# Designing a nanobody against an RsbRD N-terminal domain-containing protein

The target is an RsbT co-antagonist protein RsbRD N-terminal domain-containing protein from the unclassified Parcubacteria group, possibly just one domain of it. The site is mostly helical and mixes nonpolar side chains with charged ones.

Target sequence: MHEIQEALGELWNAVERLRAVRDGEQLNGFLAGLAPETEFAVIKLQAGIKTLLPEPSGKVQTALEVAERIEKTAFDMWAKRDATLLPGVLTRWADEITLSLRSIYRLLNINSPTV

Starting nanobody: QVQLQESGGGLVQAGGSLRLSCAASGSLSGFRALGWYRQAPGKEREFVAGIILRALPDYADSVKGRFTISRDNAKNTVYLQMNSLKPEDTAVYYCAVGRSVDIRDLDLDEDEMDYWGQGTQVTVSS

The two are predicted to dock like this:
């Protein structure tokens, strides 16, 4: 459980950092750092889920697949790390991670971060 | 331990393409870095392309836009697609993997690589 909570906390921190960037702010390696941190947090989350819930179930498998969508977002951040971004791209990534995290909480029947 | 074997090298005309393969004897899932390096005669080995963690690619400036690194986890194989080849791409190409890459300073430095293949020759004629 501690490993899952740590990974979830890191992913929420990534969401908060994405939302804190203002339009037109110079990124200066922000995504080059954030993308690997986000992907590593997904790897830890999936490992923790597999350890806590070792028997395969439809909900566990679906939660692991939803976590893969967060990894896809991390890949997109990495791919665009040196690009000029269109307005709203960072917010879209934050929203995508948020939706995936909420789905994971529901699928695993665990409380949201305001516990 | 893992053993790595490169294949797909050979002689090609300038402007041509080659695809290198690096087959691993075991699972690549435990490695945080996978990379291709090259060494021309009389020169130091240099980074070409790599994958950080599961899917974050990086490239040397000299190959950006021409080379593409990829992996097939089901086959435990890393690929290097080389397009628009130039005579200066002539080298022995090595595949390498590393377990302990510091995520806070993600550098595909060859000193971080634990296992190396024997290399495959790529020769680009003018």
């Amino acid at each position: 459980m501690h490993e899952i909570q740590e990974a979830l906390g890191e992913l929420w921190n990534a969401v908060e950092r994405l939302r804190a960037v203002r339009d037109g702010e110079q990124l200066n390696g922000f995504l080059a750092g954030l993308a690997p941190e986000t992907e590593f947090a997904v790897i830890k989350l999936q490992a923790g889920i597999k350890t806590l819930l070792p028997e395969p179930s439809g909900k566990v498998q679906t939660a692991l697949e939803v976590a893969e969508r967060i990894e896809k977002t991390a890949f997109d951040m990495w791919a665009k790390r040196d690009a000029t971004l269109l307005p709203g791209v960072l917010t879209r990534w934050a929203d995508e991670i948020t939706l995936s995290l909420r789905s994971i909480y529901r699928l695993l029947n665990i409380n949201s971060p305001t516990v | 331990q893992v053993q790595l074997q490169e294949s797909g090298g050979g002689l090609v005309q300038a402007g041509g393409s080659l695809r290198l393969s690096c087959a691993a004897s075991g699972s690549l899932s435990g490695f945080r870095a996978l990379g291709w390096y090259r060494q021309a005669p009389g020169k130091e080995r240099e980074f070409v392309a790599g994958i950080i963690l599961r899917a974050l690619p990086d490239y040397a400036d000299s190959v950006k836009g021409r080379f593409t690194i990829s992996r097939d986890n089901a086959k435990n194989t890393v690929y290097l697609q080389m397009n628009s080849l130039k005579p200066e791409d002539t080298a022995v190409y090595y595949c390498a993997v590393g377990r302990s890459v510091d995520i806070r300073d993600l550098d595909l430095d060859e000193d971080e690589m634990d296992y190396w293949g024997q290399g495959t020759q790529v020769t680009v004629s003018s």

Numbering runs sequentially along each chain, without an antibody scheme. The nanobody's CDR2 loop lies across target Pro36, Glu39, Phe40 and Trp78, with its Arg54 reaching target Glu71. CDR1 and CDR3 add packing around target Phe40.

All structures and changes in binding here come from computation, not from experiment. Each step makes several swaps in the baseline, the best binder so far.

## Step 1: leucine in place of Ile52, threonine in place of Ala55

Computed binding goes up sharply. In CDR2, Leu52 rests on target Trp78 as isoleucine does. Thr55 keeps alanine's backbone hydrogen bond to target Glu39, adds another hydrogen bond to it, and packs against Glu39 and Glu71. Threonine's hydroxyl and methyl plausibly suit this acidic patch, though neither swap is tested alone. Both enter the baseline.

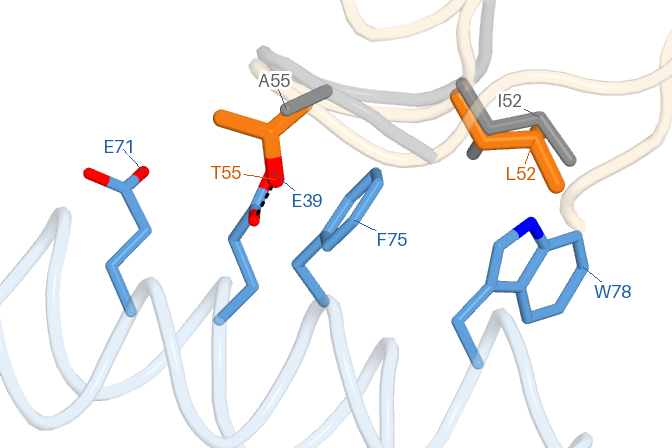
Leucine in place of Ile52 and threonine in place of Ala55 near target Glu39, Glu71 and Trp78, with old side chains gray, new ones orange and target residues blue. The close-ups each come from a single predicted structure, whose polar contacts are dashed; the text counts only contacts that most of the models share.

## Step 2: phenylalanine in place of Leu53, serine in place of Thr55, tyrosine in place of Leu56, lysine in place of Pro57

The predicted effect is strongly negative, and the baseline stands. These CDR2 positions normally cover target Pro36, Glu39, Phe40, Phe75 and Trp78, but the variant cannot be placed reliably. Aromatic rings may be too bulky where the leucines fit.

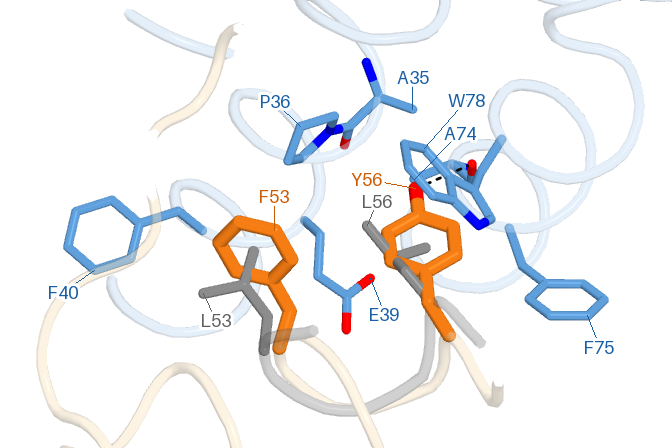
Phenylalanine in place of Leu53 and tyrosine in place of Leu56, near target Pro36, Phe40 and Trp78.

## Step 3: lysine in place of Thr55, tyrosine in place of Leu56

This pair is predicted to be very damaging and is dropped. No dependable complex emerges. Lysine might seem a match for target Glu39 and Glu71, but it lacks threonine's compact shape, and tyrosine may crowd leucine's spot between target Pro36 and Trp78.

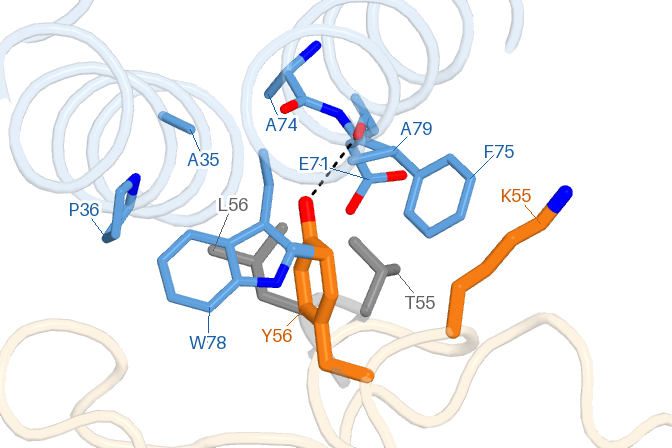
Lysine in place of Thr55 and tyrosine in place of Leu56, near target Pro36, Glu71 and Trp78.

## Step 4: tyrosine in place of both Leu53 and Ile103

Computed binding falls steeply, so neither swap stays. In the baseline, Leu53 of CDR2 and Ile103 of CDR3 both lean on target Phe40. Larger, more polar rings may not fit there together, although the variant's position is too uncertain to tell.

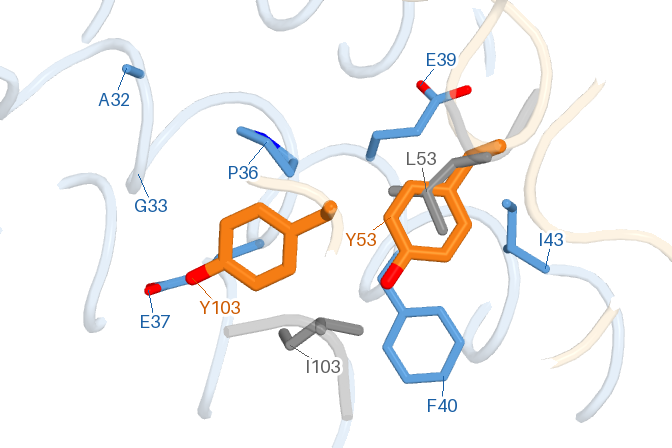
Tyrosines in place of Leu53 and Ile103, near target Pro36, Glu37 and Phe40.

## Step 5: methionine in place of Arg32, arginine in place of Thr55, tyrosine in place of Leu56, tryptophan in place of Ile103

The prediction is strongly negative, leaving the baseline unchanged. All three loops change, at residues that meet target Pro36, Glu39, Phe40 and Trp78. Added bulk is a possible cause, but there is no trustworthy arrangement to inspect.

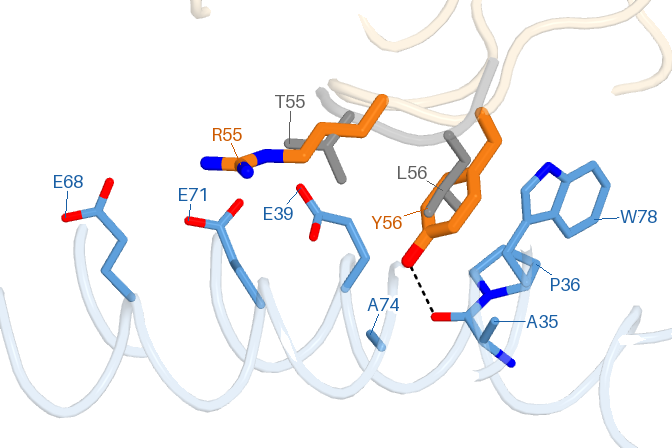
Arginine in place of Thr55 and tyrosine in place of Leu56, near target Glu39, Glu71 and Trp78.

## Step 6: asparagine in place of Arg54, serine in place of Thr55

Computed binding goes far down, and the pair is discarded. Binder Arg54 lies against target Ile43, hydrogen-bonds to Gln46 and forms a salt bridge with Glu71. The variant's placement is unresolved, but a short, neutral asparagine is unlikely to do all that.

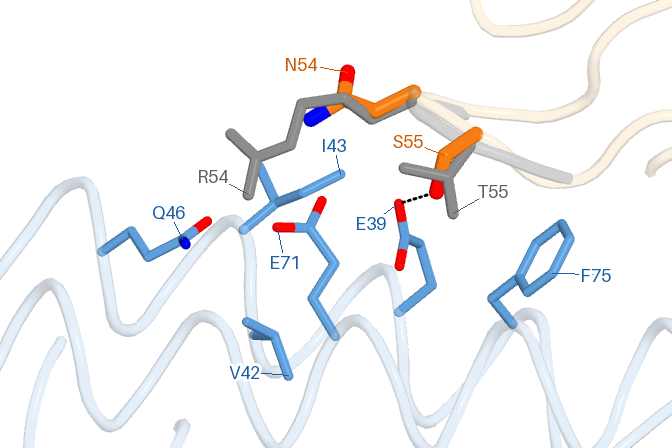
Asparagine in place of Arg54 and serine in place of Thr55, near target Glu39, Gln46 and Glu71.

## Step 7: arginine in place of Ala33, phenylalanine in place of Leu108

The predicted effect is positive, and both swaps join the baseline. Neither position 33 in CDR1 nor 108 in CDR3 touches the target consistently, before or after, and binder Ile103 loses its packing against target Glu37. The contacts do not explain this gain.

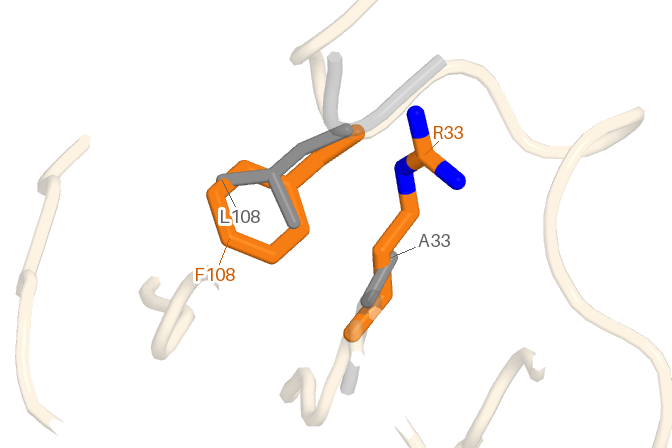
Arginine in place of Ala33 and phenylalanine in place of Leu108, with no target residue close enough to draw.

## Step 8: tyrosine in place of Arg32, serine in place of Asp58, leucine in place of Ile103, valine in place of Leu106

This set is predicted to be advantageous and becomes the baseline. Leu103 spreads over target Pro36, Glu37 and Phe40, where isoleucine meets only Phe40. Binder position 106 shifts from target Pro36 to Trp78, while binder Leu52 does the reverse. Tyr32, like the arginine, only grazes the target, and Ser58 gives up a salt bridge to target Arg81. Better nonpolar packing may outweigh that loss.

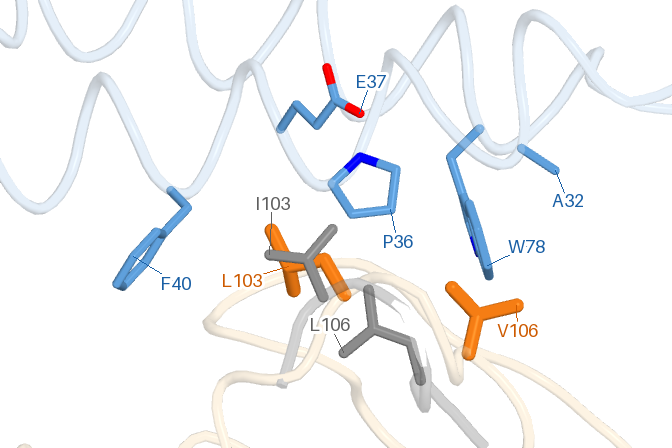
Leucine in place of Ile103 and valine in place of Leu106, near target Pro36, Phe40 and Trp78.

## Step 9: isoleucine in place of Leu56, alanine in place of Ser58

Computed binding drops a long way, and the baseline holds. Ile56 still meets target Pro36, Glu39 and Trp78, while Ala58 loses only glancing contact with target Trp78 and Arg81. So small a change in contacts leaves the drop unexplained, though isoleucine's branching next to the backbone might strain the loop.

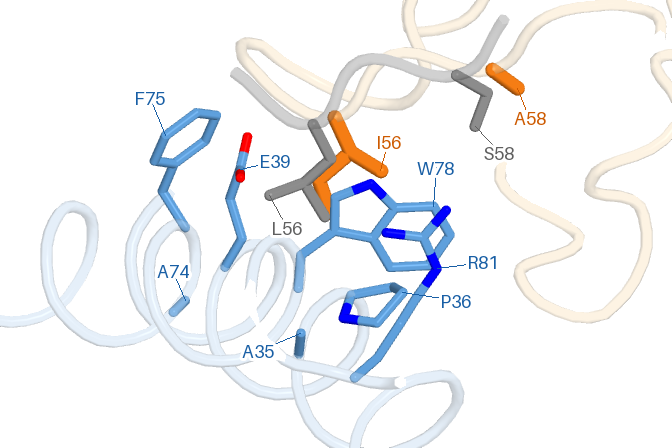
Isoleucine in place of Leu56 and alanine in place of Ser58, near target Pro36, Trp78 and Arg81.

## Step 10: glycine in place of both Arg54 and Pro57

The glycines are predicted to be severely damaging and are not kept. They make backbone hydrogen bonds, but arginine's hold on target Ile43, Gln46 and Glu71 disappears, as does proline's packing against target Phe75. Binder Thr55 also loses part of its contact with target Glu39, perhaps because CDR2 becomes more flexible.

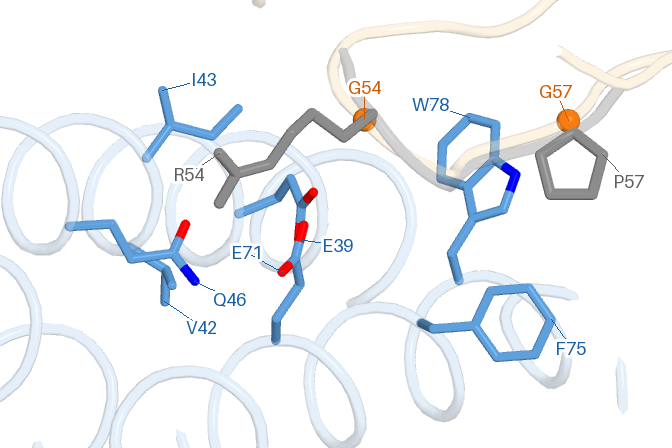
Glycines in place of Arg54 and Pro57, near target Gln46, Glu71 and Phe75.

## Step 11: serine in place of Thr55, aspartate in place of Ser58, isoleucine in place of Leu103, glycine in place of Asp109

Computed binding goes down, so the baseline remains. Ser55 keeps the hydrogen bonds to target Glu39 but, lacking threonine's methyl, no longer packs against Glu39 or Glu71. Asp58 regains the salt bridge to target Arg81, Ile103 keeps leucine's partners, and position 109 stays off the interface. The lost packing is a plausible cause, though it is not isolated.

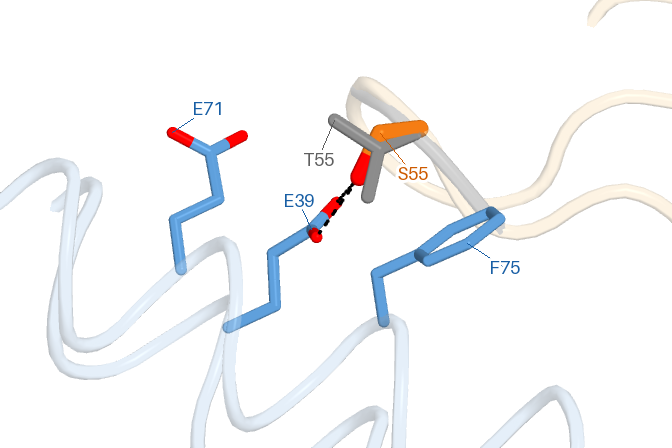
Serine in place of Thr55, near target Glu39, Glu71 and Phe75.

## Step 12: isoleucine in place of Tyr32, histidine in place of Arg54

A large negative effect is predicted, and the pair is set aside. His54 still touches target Ile43 but loses the bonds to Gln46 and Glu71, probably because it is shorter and mostly uncharged. Ile32 loses tyrosine's light touch on target Phe40 and Ile43, and binder Thr55 and Val101 also lose packing.

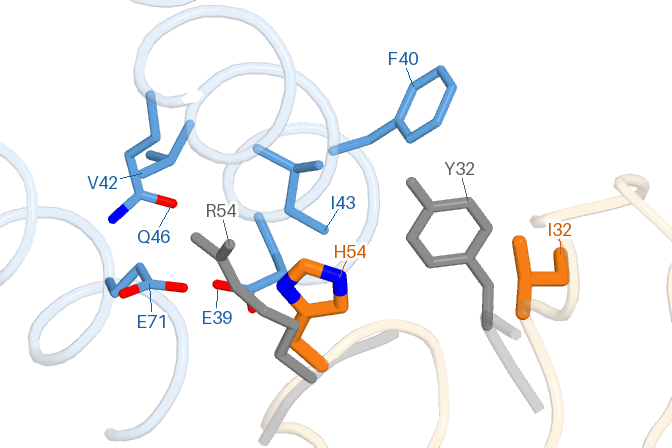
Isoleucine in place of Tyr32 and histidine in place of Arg54, near target Ile43, Gln46 and Glu71.

## Step 13: aspartate in place of Thr55, valine in place of Leu56, leucine in place of Val101, isoleucine in place of Val106

Computed binding declines heavily, and nothing carries forward. The modelled complex is unreliable, but Asp55 would bring a negative charge beside target Glu39 and Glu71, inviting repulsion. The other swaps resize side chains that sit on target Pro36, Phe40 and Trp78.

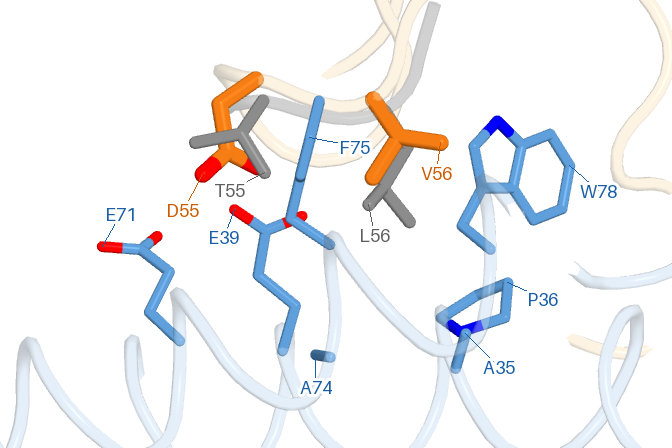
Aspartate in place of Thr55 and valine in place of Leu56, overlaid on the baseline's pose near target Glu39, Glu71 and Trp78.

## Step 14: asparagine in place of Leu53, valine in place of Leu103

These swaps are predicted to be highly damaging, so both leucines stay. Asn53 hydrogen-bonds to the backbone of target Pro36 but stops packing against Pro36 and Phe40. The shorter Val103 no longer reaches target Glu37. A new hydrogen bond apparently cannot repay the lost packing.

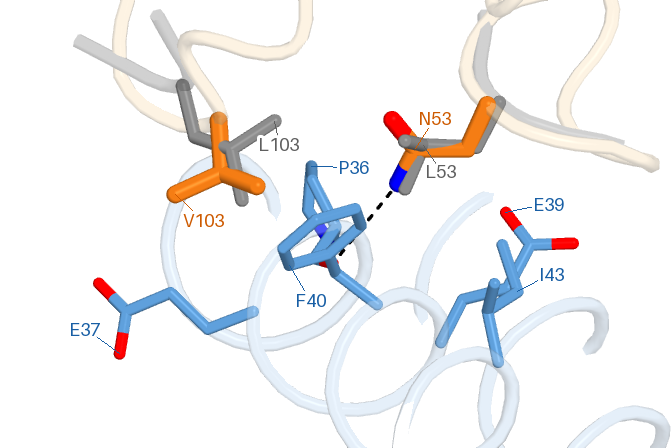
Asparagine in place of Leu53 and valine in place of Leu103, near target Pro36, Glu37 and Phe40.

## Step 15: isoleucine in place of Tyr32, serine in place of Leu52, asparagine in place of Leu103, methionine in place of Val106

The predicted effect is sharply negative, and the baseline is retained. The variant finds no convincing position on the target. Polar serine and asparagine are probably poor substitutes for the leucines covering target Pro36 and Phe40, though the other swaps may contribute.

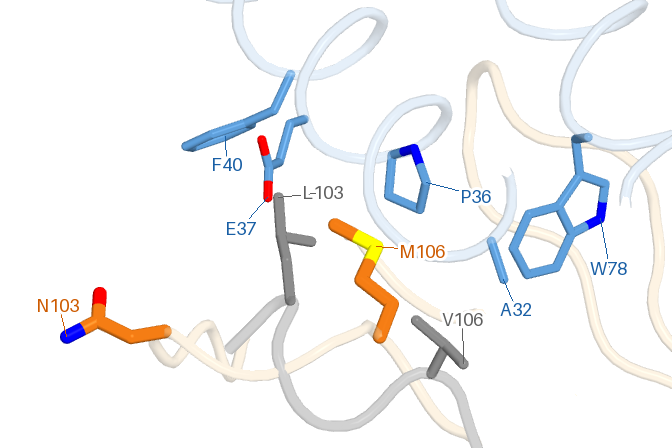
Asparagine in place of Leu103 and methionine in place of Val106, overlaid on the baseline's pose near target Pro36, Phe40 and Trp78.

## The resulting design and what the target wants

The best design is the baseline from step 8, which also carries the swaps of steps 1 and 7. Its predicted binding is far above the starting nanobody's, and its interface is modelled with confidence.

Final nanobody: QVQLQESGGGLVQAGGSLRLSCAASGSLSGFYRLGWYRQAPGKEREFVAGILLRTLPSYADSVKGRFTISRDNAKNTVYLQMNSLKPEDTAVYYCAVGRSVDLRDVDFDEDEMDYWGQGTQVTVSS

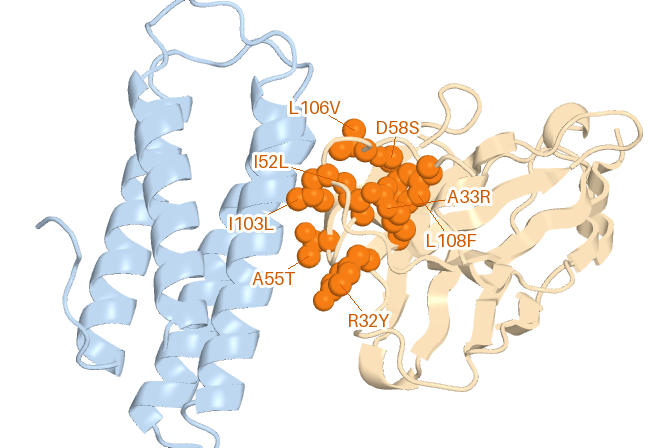
The whole final complex, with the target pale blue, the binder pale orange and side chains that differ from the start as orange spheres.

The predictions favor an interface carried by CDR2. Binder Arg54 supplies a long, positive side chain for target Gln46 and Glu71, and Thr55 offers a hydroxyl and compact packing at target Glu39. Around them, binder leucines 52, 53 and 56 and Pro57 cover target Pro36, Phe40, Phe75 and Trp78. CDR3 completes this nonpolar cover with Val101, Leu103 and Val106, while a salt bridge to target Arg81 appears dispensable.

Because the swaps come in groups, single-position lessons remain inferences. The predictions disfavor variants with a shorter residue at binder position 54, a charge at 55, aromatic rings at 53, 56 or 103, branching next to the backbone at 56, or small polar residues at 52, 53 or 103.